# Nanobody variants against acylphosphatase

The nanobody covered a patch of acylphosphatase formed by two helices and the loops beside them. Alanines and leucines gave this surface a nonpolar character, while glutamate, glutamine and arginine side chains offered polar partners. Every structure and binding outcome described here was computed, not measured.

Target sequence: MPTARFIVGGRVQGVCYRASAREQALALGVAGHAVNRRDGSVEVLACGEPAALDALERWLRQGPPAARVDTLSREDLPEQDLHGFHTA

Starting nanobody: EVQVVESGGGLVQPGGSLRLSCAASGFSSGSIILSYGWYRQAPGNQHERVAIIFESGSTSYPDSVKGRFTISRDNAKNTGYLQMNSLKSEDTAVYYCATVILEPGIPPTPYWGQGTQVTVSS

The two are predicted to dock like this:
């Protein structure tokens, strides 16, 4: 399955960003994780159909209401076979 | 208000078939239904995705249902369908439809139905 890694910067920790990202990912059939990084950013690893990854990216750029997304980067990775979407 | 309504659940014997429907309505003009997804949950278990279909017609199934379940969509009716064949007792669950809708000016948004019970029992 196509796979991408997103790094999201801004006020994105402590605002339900990871939990909201999981809800979006599950509805899109995307597997992977959303993880808080020590520098205050959130890493999102996403494995799914190309259209699903594009839709998830569009959502990640906005985030939940309490978030302020200042930056988003996307790195396409080798295809992976992941199951479920987890937060950490 | 966007609504998603499942129908077609019921009681069926092992080896039988059911067809679930997922009707979406109430979204704004210019919206696109990106995907219909079917999920199931048995008591004490987490949600399991059993099928998803995208606007492109691309589909995906887990190995547990591959070859037995077929997802389709009718864009003119804003309805997704799940044909479930060769049903097993392990398929007993509440089946939920989720749609992801691309509405103008807002991020892609998932909408979940209330669920429909499927029971496979002799």
């Amino acid at each position: 399955m196509p796979t991408a890694r997103f790094i999201v910067g801004g006020r994105v920790q402590g605002v339900c960003y990871r939990a909201s990202a999981r809800e979006q990912a599950l509805a899109l059939g995307v597997a992977g994780h959303a993880v808080n990084r020590r520098d205050g950013s959130v890493e999102v690893l996403a494995c799914g159909e190309p259209a699903a990854l594009d839709a998830l990216e569009r959502w990640l750029r906005q985030g939940p209401p309490a978030a302020r997304v200042d930056t988003l980067s996307r790195e396409d990775l080798p295809e992976q076979d992941l199951h479920g979407f987890h937060t950490a | 208000e966007v609504q998603v309504v499942e129908s077609g659940g019921g009681l069926v014997q092992p080896g039988g078939s059911l067809r679930l429907s997922c009707a979406a309505s109430g979204f704004s003009s210019g919206s696109i239904i990106l995907s219909y997804g079917w999920y199931r949950q048995a008591p004490g278990n987490q949600h399991e995705r059993v099928a998803i279909i995208f606007e492109s017609g691309s589909t995906s199934y887990p190995d547990s249902v591959k070859g037995r379940f077929t997802i389709s969509r009718d864009n003119a009716k804003n309805t997704g369908y799940l044909q479930m064949n060769s049903l097993k007792s392990e398929d007993t669950a509440v089946y939920y439809c989720a749609t992801v809708i691309l509405e103008p000016g807002i991020p892609p948004t998932p909408y979940w139905g209330q669920g429909t019970q499927v029971t496979v029992s002799s």

Residues are numbered sequentially along each chain, not by an antibody scheme. Every swap was made in the binder, on the best design so far, called the parent.

1. Isoleucine 52, a CDR2 residue that rested against target Leu28, was changed to histidine. Predicted binding was far weaker. The variant could not be placed on the target with confidence, but a polar ring was probably a poor partner for leucine.

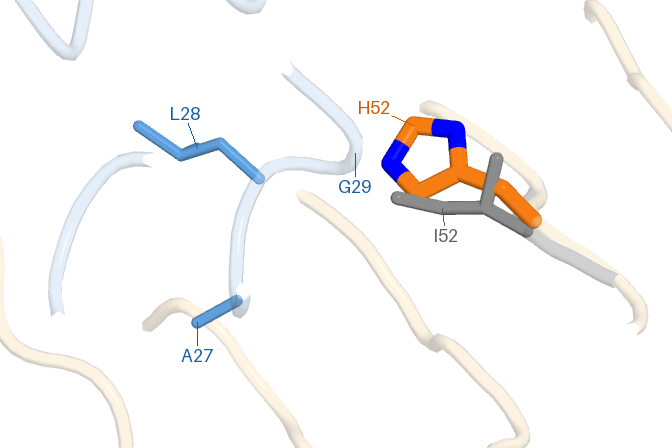
Isoleucine 52 to histidine, laid onto the parent's pose, with the old side chain gray, the new one orange, and target Ala27, Leu28 and Gly29 blue. Only one of the repeated predictions is pictured each time, with dashes for its possible hydrogen bonds; the discussion ignores those that don't recur across predictions.

2. This design combined leucine 34 to phenylalanine in CDR1 with isoleucine 52 to tyrosine. Leu34 had grazed target Leu28, Ala51 and Ala55, while Ile52 had leaned on target Leu28. The result was a large predicted loss. No reliable pose emerged, and either bulky ring may have crowded the helices.

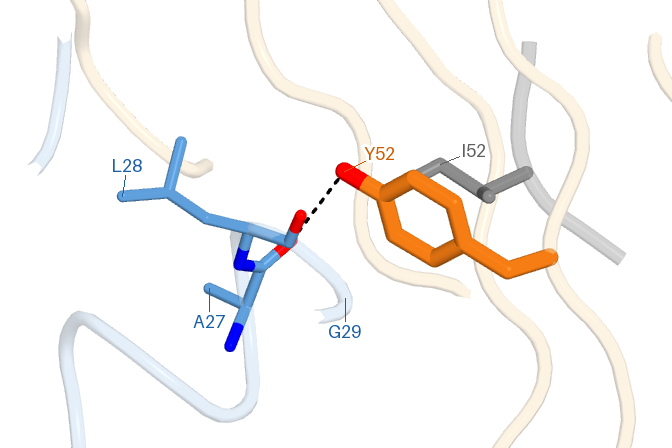
Isoleucine 52 to tyrosine, beside target Ala27, Leu28 and Gly29.

3. Phenylalanine 54 to glutamate in CDR2 came with proline 110 to histidine in CDR3. Phe54 had covered target Glu49 and Ala52, and Pro110 had met target Gln24 and Ala27. Predicted affinity fell sharply. The binder's placement was uncertain. Repulsion from target Glu49 was a plausible cause, though the histidine could also have contributed.

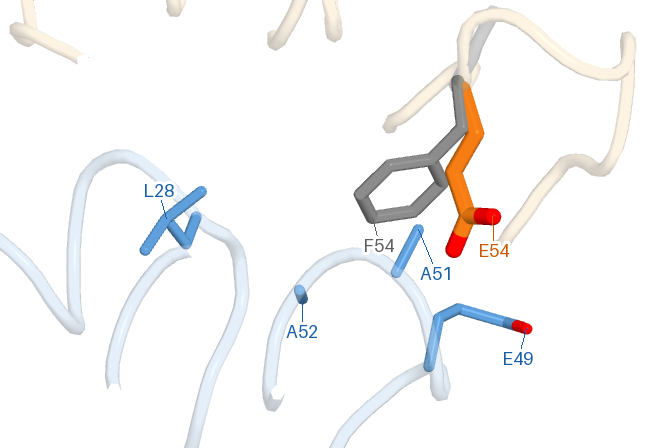
Phenylalanine 54 to glutamate, laid onto the parent's pose near target Leu28, Glu49, Ala51 and Ala52.

4. In CDR3, leucine 102 to isoleucine altered a residue that only brushed target Arg58. This design was predicted to bind more tightly and became the parent. Ile102 touched the arginine just as lightly, so the contacts did not explain the gain.

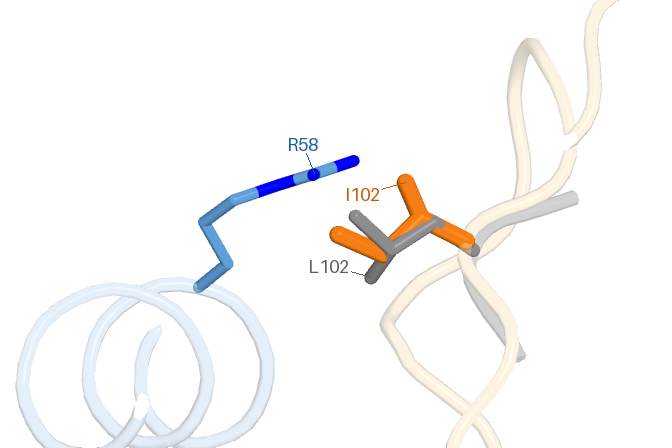
Leucine 102 to isoleucine, beside target Arg58.

5. Serine 58 to isoleucine in CDR2 was paired with isoleucine 102 to asparagine. The old residues had lightly touched target Glu49 and Arg58, respectively. Predicted binding was much weaker. The binder sat differently, with Ile58 against target Arg61 and Asn102 lacking a steady partner. Both swaps changed polarity, and either might have unsettled the earlier arrangement.

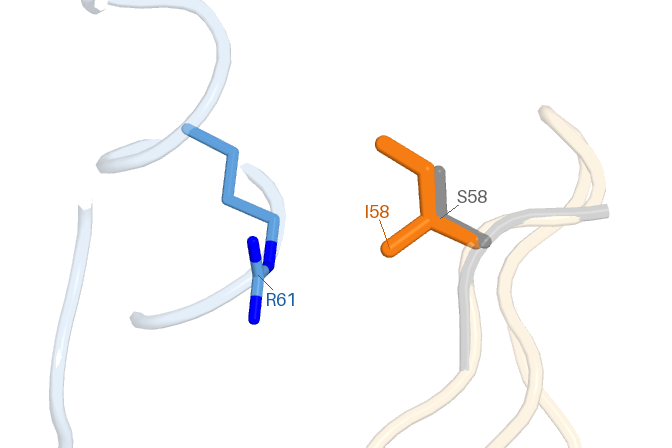
Serine 58 to isoleucine near target Arg61, with the old binder laid onto the new pose.

6. The next swaps were phenylalanine 54 to serine and isoleucine 102 to tyrosine. Phe54 had lain against target Glu49 and Ala52, and Ile102 had skimmed target Arg58. A large predicted loss followed. There was no trustworthy pose to inspect, but serine may have left a nonpolar patch uncovered, or tyrosine may have been too bulky.

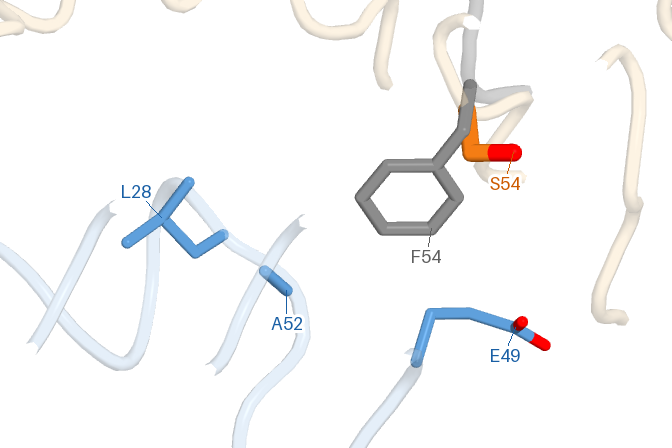
Phenylalanine 54 to serine, laid onto the parent's pose near target Leu28, Glu49 and Ala52.

7. Leucine 34 to isoleucine changed a side chain in faint contact with target Leu28, Ala51 and Ala55. Predicted affinity fell. Ile34 kept only the light touch on Ala55, suggesting that branching nearer the backbone reached the target less well in this parent.

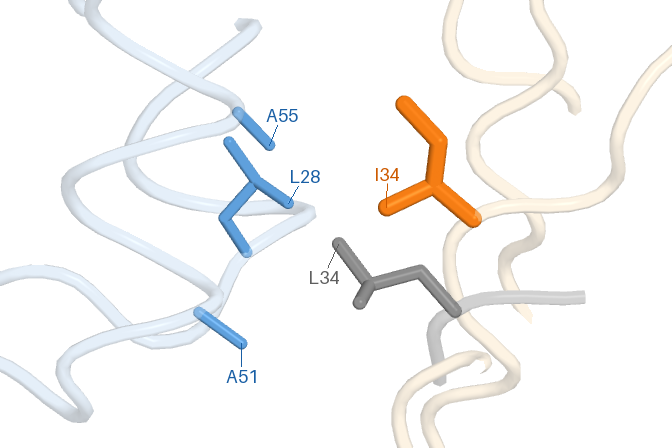
Leucine 34 to isoleucine, with target Leu28, Ala51 and Ala55.

8. Serine 56 to threonine in CDR2 accompanied proline 108 to glutamine in CDR3. Ser56 had no lasting target contact, whereas Pro108 had rested on target Ala55 and Arg58. Predicted affinity rose, and both swaps were carried forward. Gln108 hydrogen-bonded to target Gln24 through both backbone and side chain, bonded to the backbone of target Ala55, and lay against target Trp59. Elsewhere, binder Ser60 gained a hydrogen bond and packing with target Glu49, binder Phe54 reached target Ala51, and binder Pro110 left target Gln24. Thr56 still had no steady partner, so glutamine, whose amide both donates and accepts hydrogen bonds, seemed the likelier contributor, although this design did not separate them.

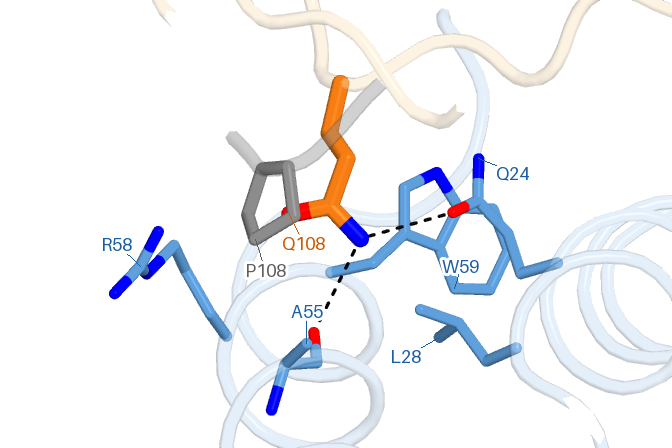
Proline 108 to glutamine, among target Gln24, Leu28, Ala55, Arg58 and Trp59.

9. Isoleucine 102 to leucine restored the starting residue where isoleucine had grazed target Arg58. Predicted binding was about the same, and the parent was kept. Leu102 settled more fully against the arginine, but the two isomers appeared interchangeable in this setting.

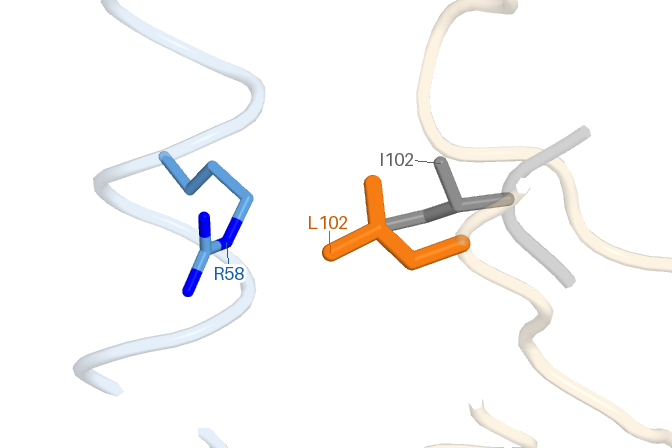
Isoleucine 102 to leucine, beside target Arg58.

10. Proline 110, by then lying against target Glu23 and Ala27, was changed to tyrosine. The design was predicted to bind far more weakly. Tyr110 contacted target Glu23, Gln24 and Ala27, but binder Trp112, in the framework, lost its hold on Ala27, and binder Ser60 lost its hydrogen bond to target Glu49. The large ring may have won local contact by displacing other parts of the interface.

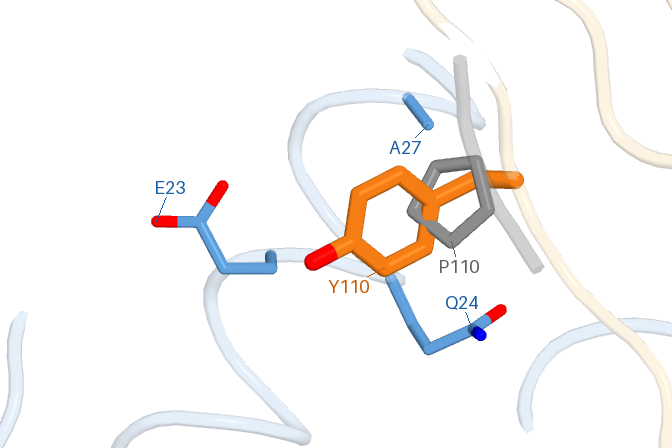
Proline 110 to tyrosine, with target Glu23, Gln24 and Ala27.

11. Leucine 34 to isoleucine was combined with glutamate 55 to aspartate in CDR2. Leu34 had brushed target Arg58, and Glu55 had no stable contact. Predicted affinity was essentially unchanged, so the parent stayed. Ile34 lightly touched target Leu28, Ala55 and Arg58, while Asp55 found no partner. The swaps could have been neutral individually or could have cancelled out.

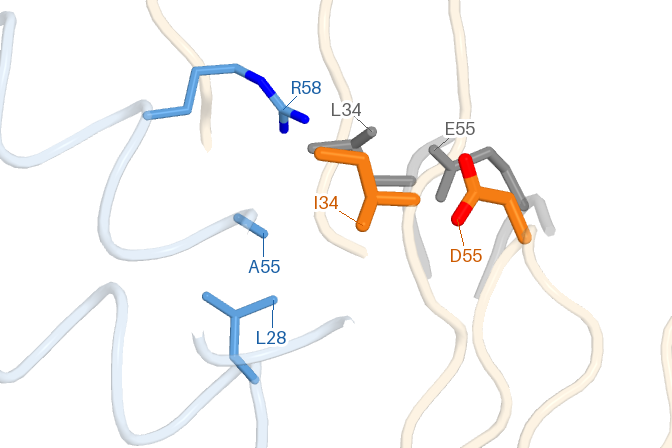
Leucine 34 to isoleucine and glutamate 55 to aspartate, with target Leu28, Ala55 and Arg58.

12. CDR3 received alanine 98 to leucine and proline 107 to histidine. Ala98 had sat against target Ala27, and Pro107 against target Gln62. The predicted loss was large. Leu98 still met Ala27, but His107 made no steady contact. The hydrogen bond from binder framework residue Tyr39 to the target Gly29 backbone disappeared, as did that from binder Ser60 to target Glu49, and binder Trp112 came off target Ala27. Crowding by leucine or a looser loop without proline could have been responsible.

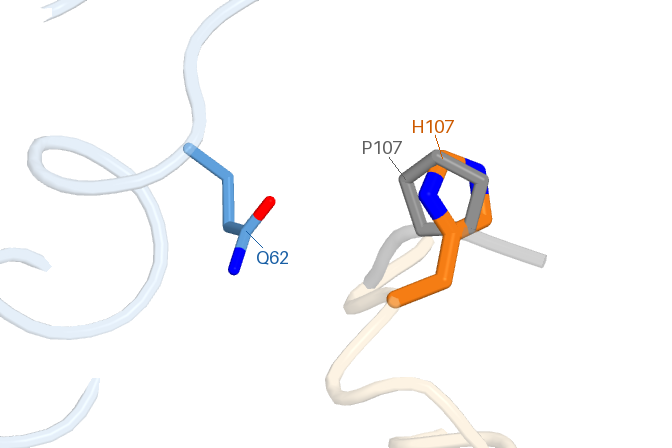
Proline 107 to histidine, near target Gln62.

13. Glutamate 55 to aspartate was made alone, at a position with no steady target contact. Predicted binding was weaker. Asp55 did not engage the target either, so the contacts offered no explanation. The result did suggest that Ile34 had offset a cost of aspartate in design 11.

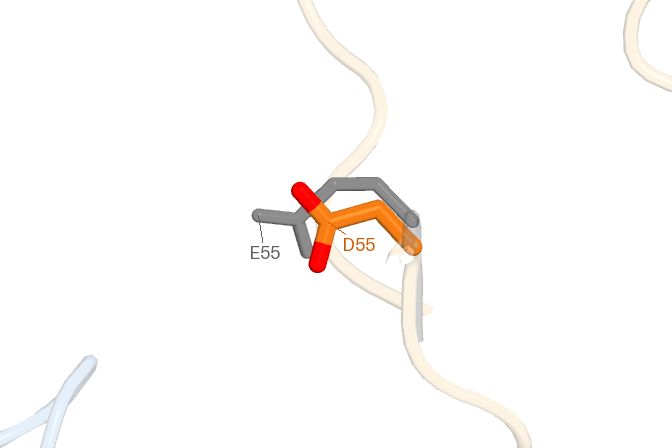
Glutamate 55 to aspartate, with no target residue close enough to be drawn.

14. Phenylalanine 54 to leucine was joined by alanine 98 to valine. Phe54 had covered target Ala51 and Ala52, and Ala98 had met target Ala27. Predicted affinity fell. Both replacements kept those partners, and binder Tyr39 and Ile52 gained packing against target Leu26 and Gly29, respectively. However, Tyr39 lost its hydrogen bonds to the target backbone at Ala27 and Gly29, and binder Ser60 lost its bond to target Glu49. The added packing apparently did not compensate.

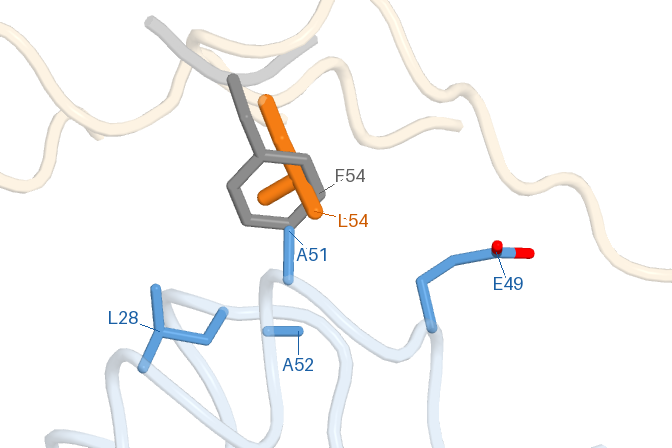
Phenylalanine 54 to leucine, with target Leu28, Glu49, Ala51 and Ala52.

15. Leucine 34 to isoleucine and isoleucine 102 to leucine were made together, each replacing a residue that skimmed target Arg58. The pair gave a predicted gain, and this design became the parent. Ile34 grazed target Leu28, Ala55 and Arg58, while Leu102 stayed in faint contact with Arg58. Leu102 alone had been neutral, and Ile34 had been unfavorable in an earlier parent, so the benefit probably reflected a subtle fit that depended on the surrounding residues.

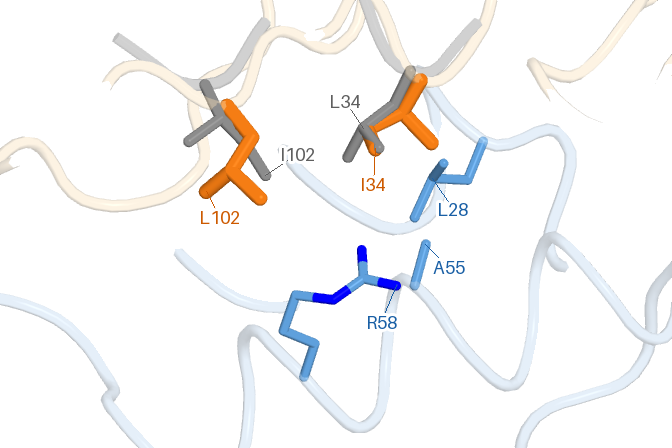
Leucine 34 to isoleucine and isoleucine 102 to leucine, with target Leu28, Ala55 and Arg58.

16. Glutamine 108 was changed back to proline. The glutamine had hydrogen-bonded to target Gln24, Arg58 and the Ala55 backbone, and had leaned on target Trp59. Predicted affinity fell steeply. Pro108 kept the backbone bond to Gln24 and lay against Arg58 and Trp59, and binder Ile34, Leu102 and Pro110 all gained packing. Yet the amide's hydrogen bonds were gone, along with that from binder Ser60 to target Glu49. This single swap isolated the value of Gln108, which probably lay in those polar contacts.

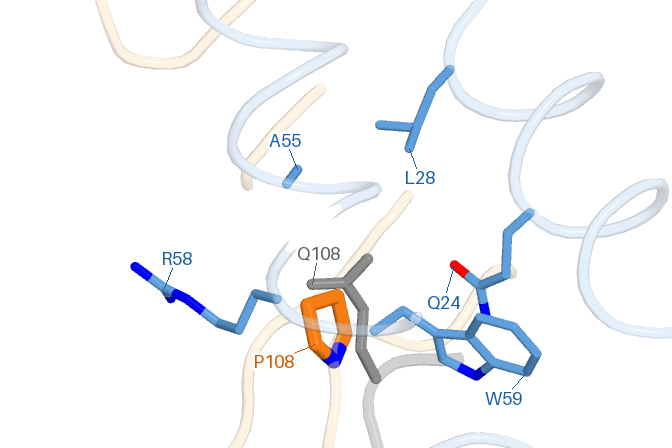
Glutamine 108 to proline, among target Gln24, Leu28, Ala55, Arg58 and Trp59.

17. Serine 60 to lysine replaced the CDR2 residue that sat against target Glu49 and hydrogen-bonded to it. Predicted binding was much weaker. Lys60 formed a salt bridge with Glu49 and reached target Met1, while binder Tyr39 lost its bond to the target Gly29 backbone. The charge pair may not have repaid the cost of fitting a long, strongly hydrated side chain into a serine's space.

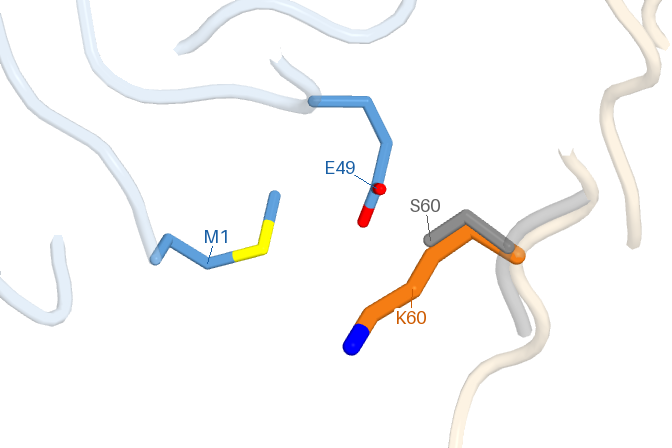
Serine 60 to lysine, with target Met1 and Glu49.

18. Valine 100 to isoleucine came with leucine 102 to valine, both in CDR3. Val100 had nestled against target Ala27 and Leu28, and Leu102 had brushed target Arg58. This design was predicted to bind more weakly. Ile100 kept the same partners, while Val102 had no steady contact. Extra bulk at the first position or shorter reach at the second might have explained the loss.

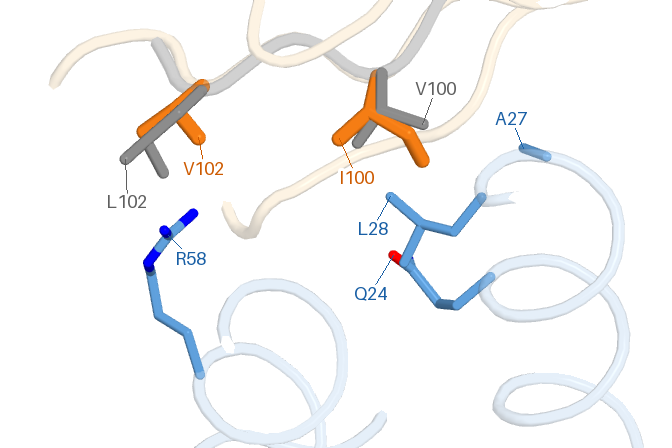
Valine 100 to isoleucine and leucine 102 to valine, with target Gln24, Ala27, Leu28 and Arg58.

19. Leucine 102 to phenylalanine was paired with glutamine 108 to phenylalanine. Leu102 had grazed target Arg58, while Gln108 had bonded to target Gln24, Arg58 and the Ala55 backbone and rested on target Trp59. A large predicted loss resulted. Phe102 only skimmed Arg58. Phe108 lay against Arg58 and Trp59 and made backbone hydrogen bonds to Gln24 and Trp59, but its ring could not replace the amide's bonds. Binder Ala98 and Trp112 left target Ala27, and binder Tyr39 lost its bond to target Gly29, suggesting that one or both rings shifted the interface.

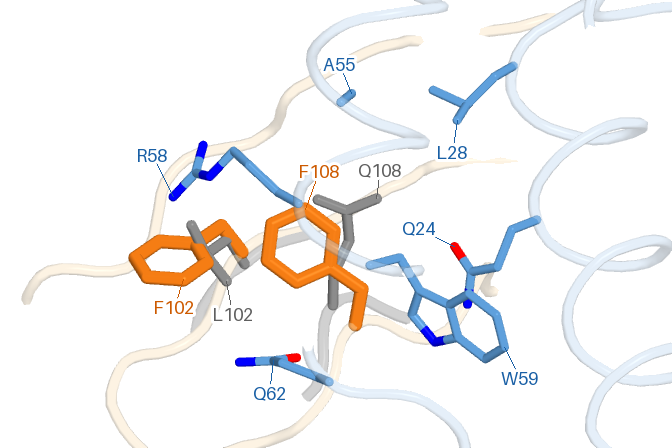
Glutamine 108 to phenylalanine and leucine 102 to phenylalanine, with target Gln24, Leu28, Ala55, Arg58, Trp59 and Gln62.

Design 15 was the best overall, with a confidently modelled interface and far stronger predicted binding than the start. It carried leucine 34 to isoleucine, serine 56 to threonine and proline 108 to glutamine, while position 102 had returned to leucine.

Final nanobody: EVQVVESGGGLVQPGGSLRLSCAASGFSSGSIIISYGWYRQAPGNQHERVAIIFETGSTSYPDSVKGRFTISRDNAKNTGYLQMNSLKSEDTAVYYCATVILEPGIPQTPYWGQGTQVTVSS

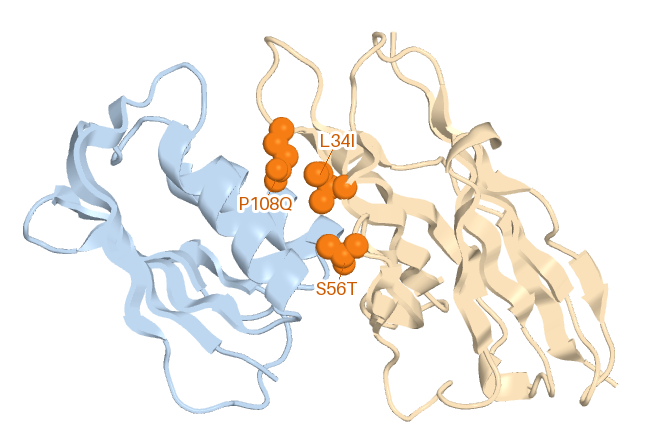
The whole final complex, with the target pale blue, the binder pale orange, and side chains that differ from the start as orange spheres.

The predictions favored a binder that covered this target's alanines and leucines with closely fitting nonpolar side chains. Binder Ile52, Ala98, Val100 and Trp112 lay over the target stretch from Leu26 to Leu28, and binder Phe54 covered target Ala51 and Ala52. Around that packing, they favored neutral hydrogen-bonding groups: a glutamine at binder position 108 linking the two helices, a small serine at 60 facing target Glu49, and the tyrosine at 39, never itself varied, bonding to the target backbone. At the lightly touching binder positions 34 and 102, leucine or isoleucine fared best, with the choice depending on context.

The predictions disfavored rings at binder position 52, lysine at 60, proline at 108, tyrosine in place of proline at 110 and, for unclear reasons, aspartate at 55. Designs that enlarged binder Ala98 or Val100, or replaced Phe54 or Pro107, also lost predicted affinity, although each included another swap. Above all, they argued against adding bulk or local contact at the expense of the hydrogen bonds made by binder Tyr39, Ser60 and Gln108.